# Substitutions in a nanobody against a Eubacteriales relaxase domain protein

Target sequence: MAVNKTINKRTNTHGAMRNCIEYVLRQDKTSELLTYVTGPYCHNEINYDLVYRTFLEEKKMWNKDTGRMYAHNIISWHKDEQITPEQAFEFGKEFAENWFSGFQTLVAVHKDKDHIHCHLVTNSVSYEDGRK

Starting nanobody (VHH) sequence: EVQLVESGGGLVQAGGSLRLSCAASGFTSSKSFFTWYRQAPGKEREWVAAISSKDRTFYADSVKGRFTISRDNSKNTVYLQMNSLKPEDTAVYYCNVFKPAEGGDLYSYWGQGTQVTVSS

Modelled complex:
Amino acid sequence: MAVNKTINKRTNTHGAMRNCIEYVLRQDKTSELLTYVTGPYCHNEINYDLVYRTFLEEKKMWNKDTGRMYAHNIISWHKDEQITPEQAFEFGKEFAENWFSGFQTLVAVHKDKDHIHCHLVTNSVSYEDGRK
Amino acid sequence: EVQLVESGGGLVQAGGSLRLSCAASGFTSSKSFFTWYRQAPGKEREWVAAISSKDRTFYADSVKGRFTISRDNSKNTVYLQMNSLKPEDTAVYYCNVFKPAEGGDLYSYWGQGTQVTVSS
């Protein structure tokens, strides 16, 4: 059963944001490097340092480097639901485009023994107009 | 308030057809991904079919070729056309949507379900 999960963590520090992005992009959890970042950055390479820097620079550009730094959402399917990692990834990208339009969102699919997880990490400041 | 209401279930003989409806209210359904799940007695809830905001459709292998998911945005309604029904399709069918709340946190919303019973 697809189950969404919002991660209730402290999300108000740069360190927490960096750690979240690094965790989501760890190769030992990503079965096929199914990663994507929405918005205008990270066209040629996705790594945690680059994604972290673009998130941070957007906050600095709009002078909104306070408060909540990001949101981390996870959509999970049990292995018996017969969804492929590629299908979960396409769902995740489309979801981010629909609901987080104008905000950078890192989309990454992880597979463990029992589940496929689609991680969505969304910047708190819009690259379009600096809205939060 | 977000609400999902399923309808169209019932008793049908094997080989028959049913059309389920999921009526949505309280949010912009045209941006939403809708998913059908089912749960047979004593079993875990199973994913069946999904439709994206761009009308891309996805099906579990067990229903491919027999079930068709569709949507009518003017009625805020998603449908599941079920053909060539088998006793194994007997379950409560649920409609589901994921939607962000304030602050960007994602929530999952479910209907109450509609019973489908397929007799041999």
């Amino acid at each position: 059963m697809a189950v969404n999960k919002t991660i209730n963590k402290r999300t108000n520090t740069h360190g927490a944001m960096r750690n979240c992005i690094e965790y989501v992009l760890r190769q030992d959890k990503t079965s096929e490097l199914l990663t994507y970042v929405t918005g205008p950055y990270c066209h040629n390479e996705i790594n945690y340092d680059l994604v972290y820097r673009t998130f941070l620079e957007e906050k600095k550009m709009w002078n909104k480097d306070t408060g909540r730094m990001y949101a981390h959402n996870i959509i999970s399917w049990h292995k018996d639901e017969q969804i492929t990692p590629e299908q979960a990834f396409e769902f995740g990208k489309e979801f981010a485009e629909n609901w987080f339009s104008g905000f950078q969102t890192l989309v990454a699919v992880h597979k463990d023994k029992d589940h496929i997880h689609c991680h969505l990490v969304t910047n708190s400041v819009s690259y379009e107009d600096g809205r939060k | 308030e977000v609400q999902l209401v399923e309808s169209g279930g019932g008793l049908v003989q094997a080989g028959g057809s049913l059309r389920l409806s999921c009526a949505a209210s309280g949010f912009t359904s045209s941006k939403s991904f809708f998913t059908w799940y089912r749960q047979a007695p004593g079993k875990e809830r199973e994913w069946v079919a999904a439709i994206s905001s761009k009308d891309r459709t996805f099906y579990a292998d067990s229903v491919k070729g027999r079930f068709t998911i569709s949507r009518d945005n003017s009625k805020n309604t998603v449908y599941l056309q079920m053909n060539s029904l088998k006793p194994e399709d007997t379950a409560v069918y649920y409609c589901n949507v994921f939607k962000p709340a304030e602050g960007g946190d994602l929530y999952s919303y479910w209907g109450q379900g509609t019973q489908v019973t397929v007799s041999s």

The target is a relaxase/mobilization nuclease domain-containing protein from Eubacteriales, possibly a single domain of it. Residues are numbered sequentially along each chain, without an antibody scheme. Every structure and binding outcome here is computed, not measured.

The site combines a helical face, carrying target Glu90, Phe91, Glu94, Phe95, Asn98 and Trp99, with strands carrying Asn4, Thr6, Asn73 and Ile75. In the starting model, the binder's CDR1 and CDR2 meet the helix, while CDR3 reaches both helix and strands. Each variant is built on the best design so far, the incumbent, and compared with it. All substitutions are in the binder.

## Variant 1: Tyr107Glu

Status of Tyr107Glu: predicted affinity is about level with the incumbent's. In CDR3, Tyr107 only grazes target Asn4, so there may be little to lose. The variant has no reliable pose, leaving the glutamate's contacts unknown. The starting design stays.

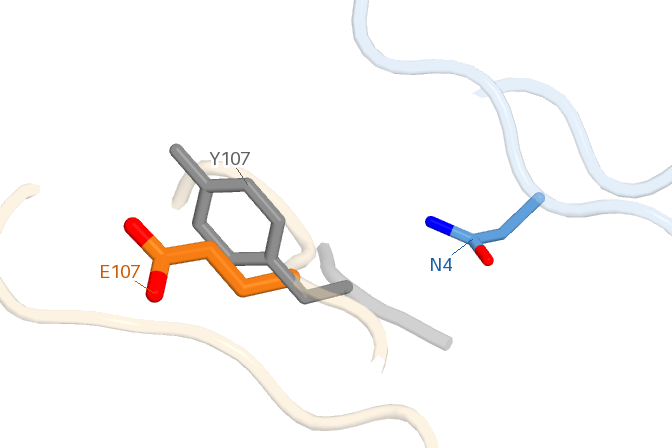
Tyr107Glu beside target Asn4, with the old side chain gray, the new one orange and target residues blue. Each close-up shows one of several predicted models, with close polar atoms joined by dashes; a bond that most other predictions lack is treated as absent in the text.

## Variant 2: Phe98Val, Asp105Gln and Leu106Ser

Checked in silico, Phe98Val, Asp105Gln and Leu106Ser together look like a downgrade. In the incumbent's CDR3, Phe98 and Leu106 both rest against target Ile75 and Phe95, while Asp105 forms a salt bridge with target Arg68. Smaller side chains plausibly leave that hydrophobic patch poorly covered, but the new pose is uncertain and no single substitution can be blamed. None is kept.

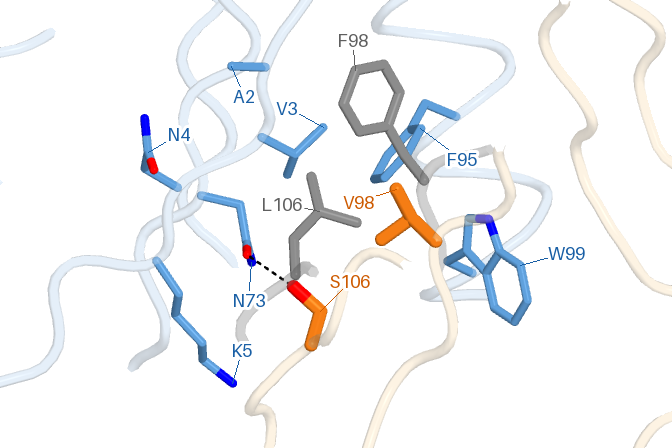
Leu106Ser and Phe98Val near target Ala2, Asn4, Asn73, Phe95 and Trp99.

## Variant 3: Lys99Ile, Gly104Leu and Leu106Ile

The combined effect of Lys99Ile, Gly104Leu and Leu106Ile on predicted binding is positive. In CDR3, Leu104 keeps glycine's backbone hydrogen bond to target Asn73 and adds a side chain suited to the largely nonpolar patch of target Ala71, Phe100, Phe103 and Thr122. Binder Ile106 retains backbone bonds to target Asn4 and Asn73, while its packing shifts from Ile75 and Phe95 toward Trp99 and Phe100. Binder Ile99 touches target Trp99 less than lysine did.

The added packing may outweigh the loss of polar contacts, including binder Lys54's salt bridge to target Glu97, though the individual contributions are unresolved. All three substitutions enter the incumbent.

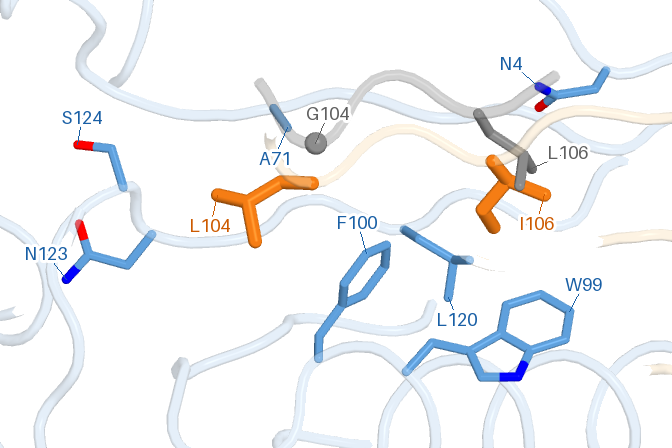
Leu106Ile and Gly104Leu with target Asn4, Ala71, Trp99, Phe100 and Leu120.

## Variant 4: Asp105Gly

The Asp105Gly variant is predicted to associate with the target far more readily than the incumbent does. It gives up the salt bridge to target Arg68, and the glycine only brushes target Thr6, Asn73 and Phe100. In CDR1, Thr28 gains contact with target Trp99, and Lys31 gains hydrogen bonds to target Asn98.

The local contacts do not explain so large a gain. One possibility is that a very small residue lets CDR3 settle more comfortably around Leu104 and Ile106. Gly105 is carried forward.

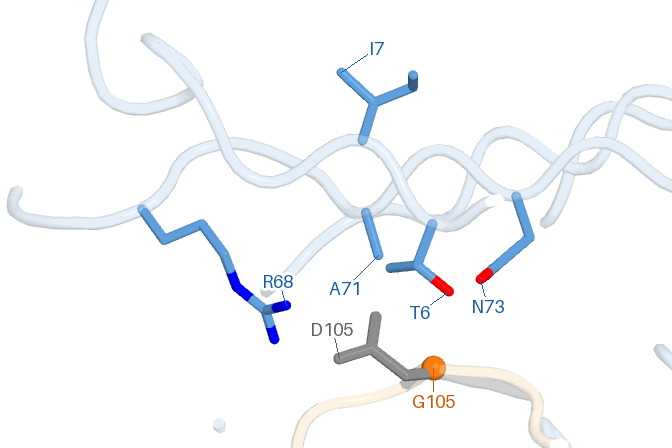
Asp105Gly with target Thr6, Ile7, Arg68, Ala71 and Asn73.

## Variant 5: Ser108Asp

Status of Ser108Asp: predicted affinity falls below the incumbent's. Either residue at this CDR3 position makes only glancing contact with target Asn4, so the contacts offer no explanation. Ser108 stays.

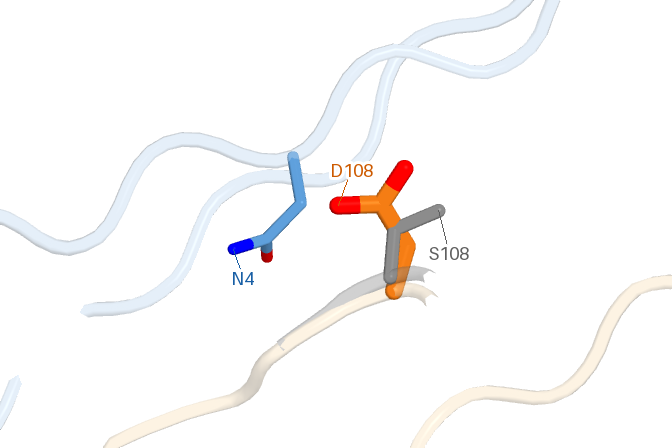
Ser108Asp beside target Asn4.

## Variant 6: Phe58Met

Checked computationally, Phe58Met looks like a weaker binder. In CDR2, Phe58 lies against target Gln87, and methionine reaches both Gln87 and Phe91. However, CDR1 loses Thr28's contact with target Trp99 and Lys31's hydrogen bonds to target Asn98. A rigid ring may seat this edge better than a flexible chain. Phe58 is retained.

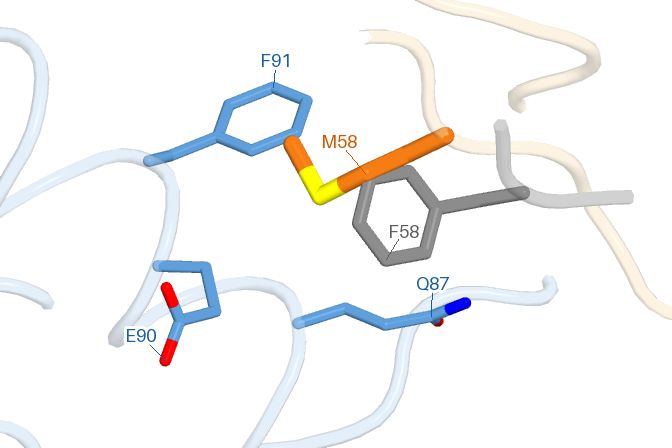
Phe58Met with target Gln87, Glu90 and Phe91.

## Variant 7: Ile99Phe, Pro100Gln and Leu104Val

The effect of Ile99Phe, Pro100Gln and Leu104Val on modelled binding is strongly negative. In the incumbent's CDR3, Ile99 scarcely meets the target, but Pro100 sits against target Phe95 and Trp99, and Leu104 covers target Phe100, Phe103 and Thr122. No dependable pose emerges for the variant. Added bulk at 99, lost rigidity at 100 and shorter reach at 104 could each contribute. All three substitutions are dropped.

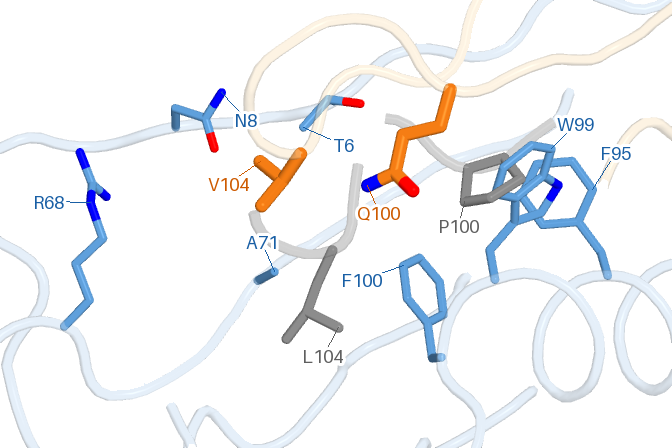
Leu104Val and Pro100Gln near target Arg68, Ala71, Phe95, Trp99 and Phe100.

## Variant 8: Lys54Gly

The Lys54Gly variant is expected to bind about as readily as the incumbent. In CDR2, Lys54 now only skims target Glu94 and Glu97, and glycine makes marginal contact with target Asn98. With no salt bridge left to break, the lysine appears dispensable. The incumbent is unchanged.

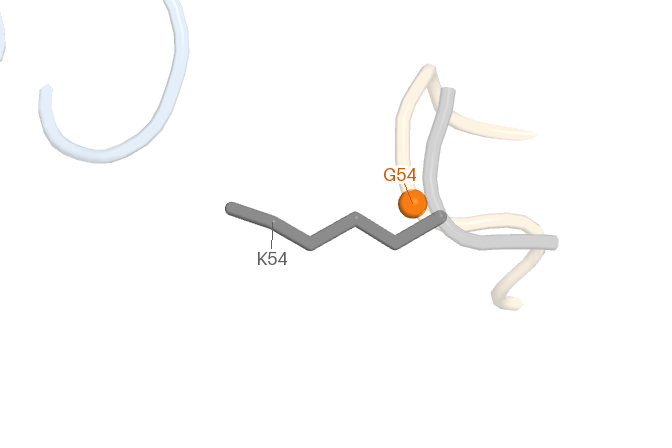
Lys54Gly with the old binder overlaid on the new pose and no target residue near enough to draw.

## Variant 9: Lys31Ile, Ser53Gly and Ser108Glu

Status of Lys31Ile, Ser53Gly and Ser108Glu: predicted affinity is sharply diminished. In CDR1, Lys31 lies against target Asn98 and Trp99 and hydrogen-bonds to both, whereas isoleucine hardly reaches Trp99. In CDR2, Ser53's hydrogen bonds to target Glu94 and Asn98 vanish with glycine. Binder Glu108 only grazes target Ala2, Val3 and Asn4.

Losing the polar contacts along the helix is a plausible cause, but an acid at 108 was already unfavorable alone in variant 5. The set is discarded.

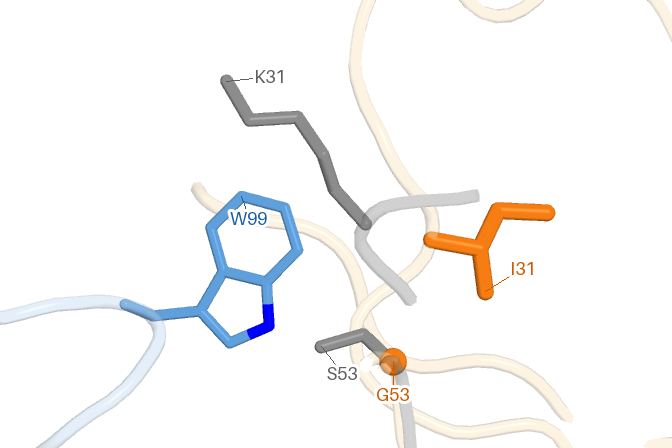
Lys31Ile and Ser53Gly with target Trp99, the old binder overlaid on the new pose.

## Variant 10: Gly105Ser

Checked in silico, Gly105Ser looks like a wash. Serine makes fuller contact with target Thr6, and binder Ile106 picks up target Phe100, without a net benefit. This part of CDR3 apparently has room for a small neutral side chain. Gly105 stays.

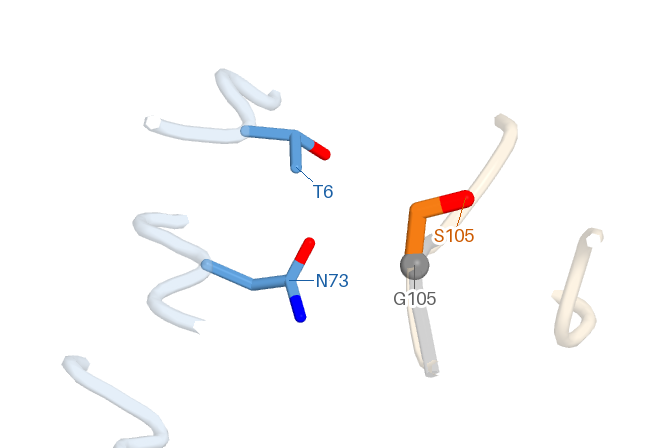
Gly105Ser with target Thr6 and Asn73.

## Variant 11: Ser52Tyr

The effect of Ser52Tyr on predicted binding is negative. In CDR2, Ser52 lightly touches target Glu94, while tyrosine presses against Phe91 and Glu94. Meanwhile, binder Lys31 loses hydrogen bonds to target Trp99 and the backbone of Asn98. The bulky ring may gain its contacts by displacing the binder along the helix. Ser52 is retained.

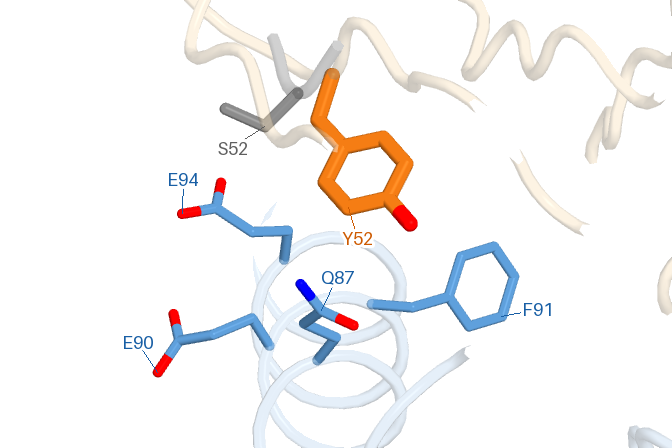
Ser52Tyr with target Gln87, Glu90, Phe91 and Glu94.

## Variant 12: Ile106His

The Ile106His variant is predicted to associate far less readily than the incumbent. Binder Ile106 nestles against target Asn73, Ile75 and Phe95, with its backbone bonded to Asn4 and Asn73. The variant cannot be placed confidently, but a flat, polar imidazole probably suits this largely hydrophobic spot poorly. Ile106 stays.

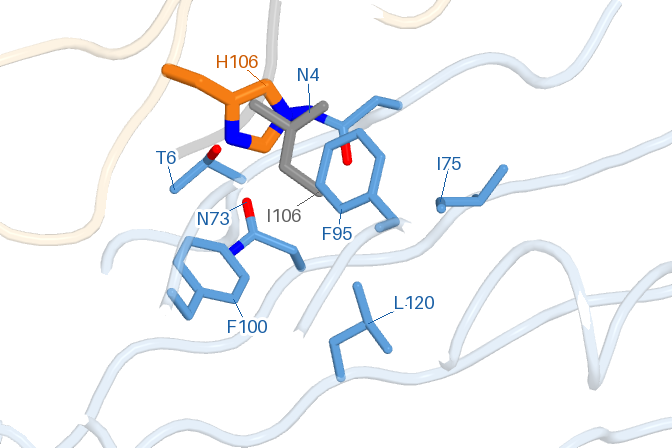
Ile106His among target Asn4, Asn73, Ile75, Phe95 and Phe100.

## Variant 13: Thr28Ser

Status of Thr28Ser: computed affinity is essentially retained. Both residues contact target Trp99 from CDR1, suggesting that threonine's extra methyl group adds little. The incumbent keeps Thr28.

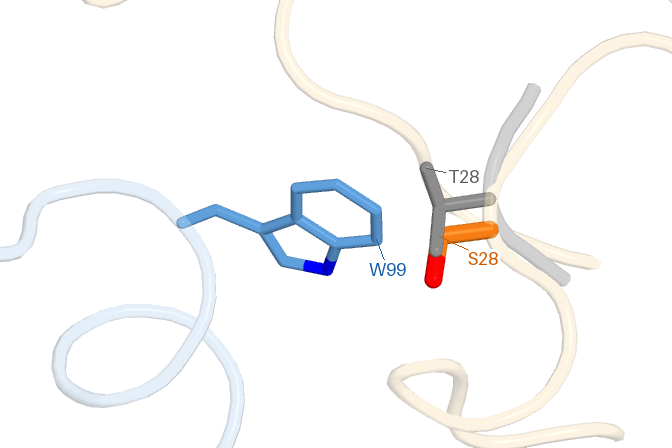
Thr28Ser beside target Trp99.

## Variant 14: Gly105His

In the model, Gly105His looks like a downgrade. Like serine, histidine meets target Thr6 while binder Ile106 gains target Phe100, but here binder Thr28 also loses target Trp99. Taken with the aspartate and serine results, this suggests that position 105 accommodates small residues best. Gly105 stays.

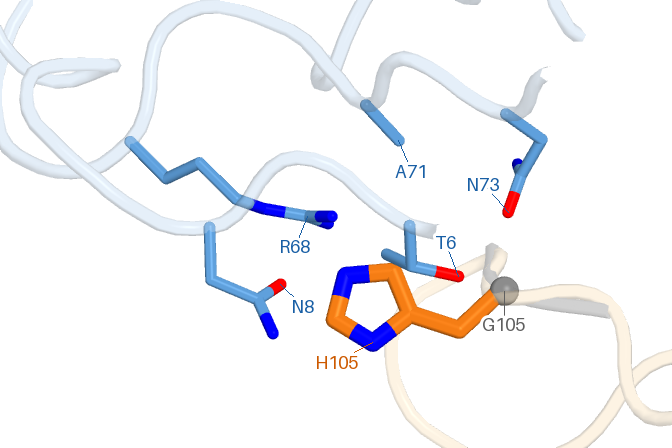
Gly105His with target Thr6, Asn8, Arg68, Ala71 and Asn73.

## Variant 15: Tyr107Glu

The effect of Tyr107Glu on the current incumbent's predicted binding is positive. Glutamate, like tyrosine, only grazes target Asn4. Elsewhere, binder Phe33 gains target Phe95 and Trp99, and framework Glu46 meets target Glu81, while binder Thr28 and Lys31 lose some helix contacts.

Similar Phe33 gains appear in variants 6 and 8 without benefit, so the contacts leave the cause unsettled. Since this substitution was neutral in variant 1, its value seems to depend on the remodelled CDR3. Glu107 is carried forward.

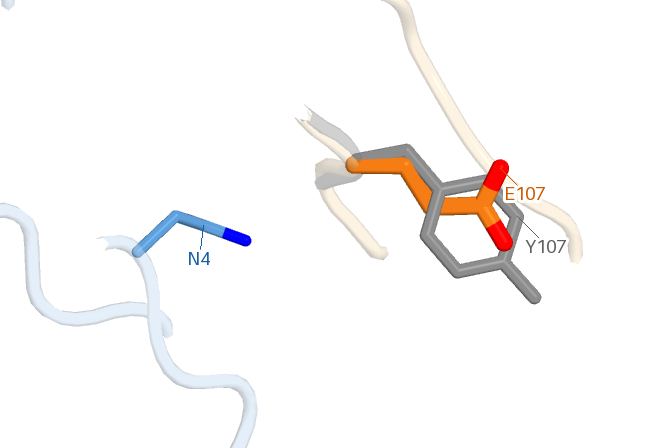
Tyr107Glu next to target Asn4.

## The final design

Variant 15 is the overall best, combining Lys99Ile, Gly104Leu, Asp105Gly, Leu106Ile and Tyr107Glu. Its predicted binding is far better than the starting design's, and its interface is modelled with confidence.

Final sequence: EVQLVESGGGLVQAGGSLRLSCAASGFTSSKSFFTWYRQAPGKEREWVAAISSKDRTFYADSVKGRFTISRDNSKNTVYLQMNSLKPEDTAVYYCNVFIPAEGLGIESYWGQGTQVTVSS

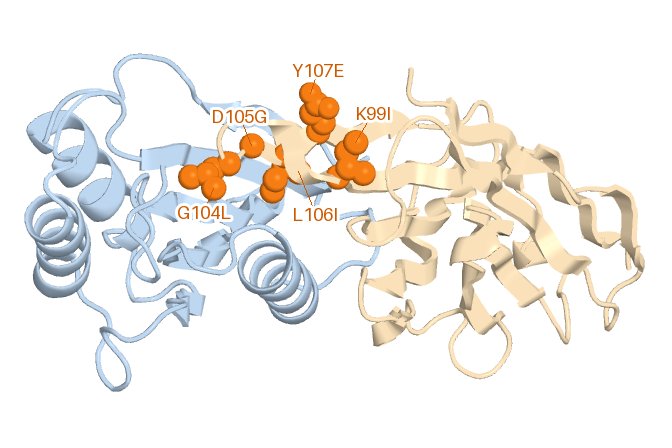
The final complex, with the target pale blue, the binder pale orange and side chains that differ from the start as orange spheres.

## What this target wants from a binder

The predictions favor a CDR3 that lays nonpolar side chains over the target's aromatic patch while its backbone hydrogen-bonds to target Asn4, Arg68 and Asn73. Binder Phe98, Pro100 and Ile106 together cover target Ile75, Phe95, Trp99 and Phe100, and binder Leu104 extends that cover to target Phe103. Of these, only position 106 is tested alone. Position 105 does best small and neutral, as glycine or serine, and glutamate is favored at 107 within this loop.

Along the helix, the models favor aromatic binder Phe33 and Phe58 near target Phe91, a small residue at 52, and hydrogen bonds from binder Lys31 and Ser53 around target Asn98 and Trp99. Binder Arg56 pairs with target Glu90 and Glu94, and framework Trp47 rests on target Ile83, Gln87 and Phe91, although neither is varied, nor is Phe33. Binder positions 28 and 54 tolerate the smaller residues tried.

The predictions disfavor bulk at binder positions 52 and 105, methionine at 58, histidine at 106, aspartate at 105 or 108, and combinations that shrink CDR3's hydrophobic side chains or make them polar.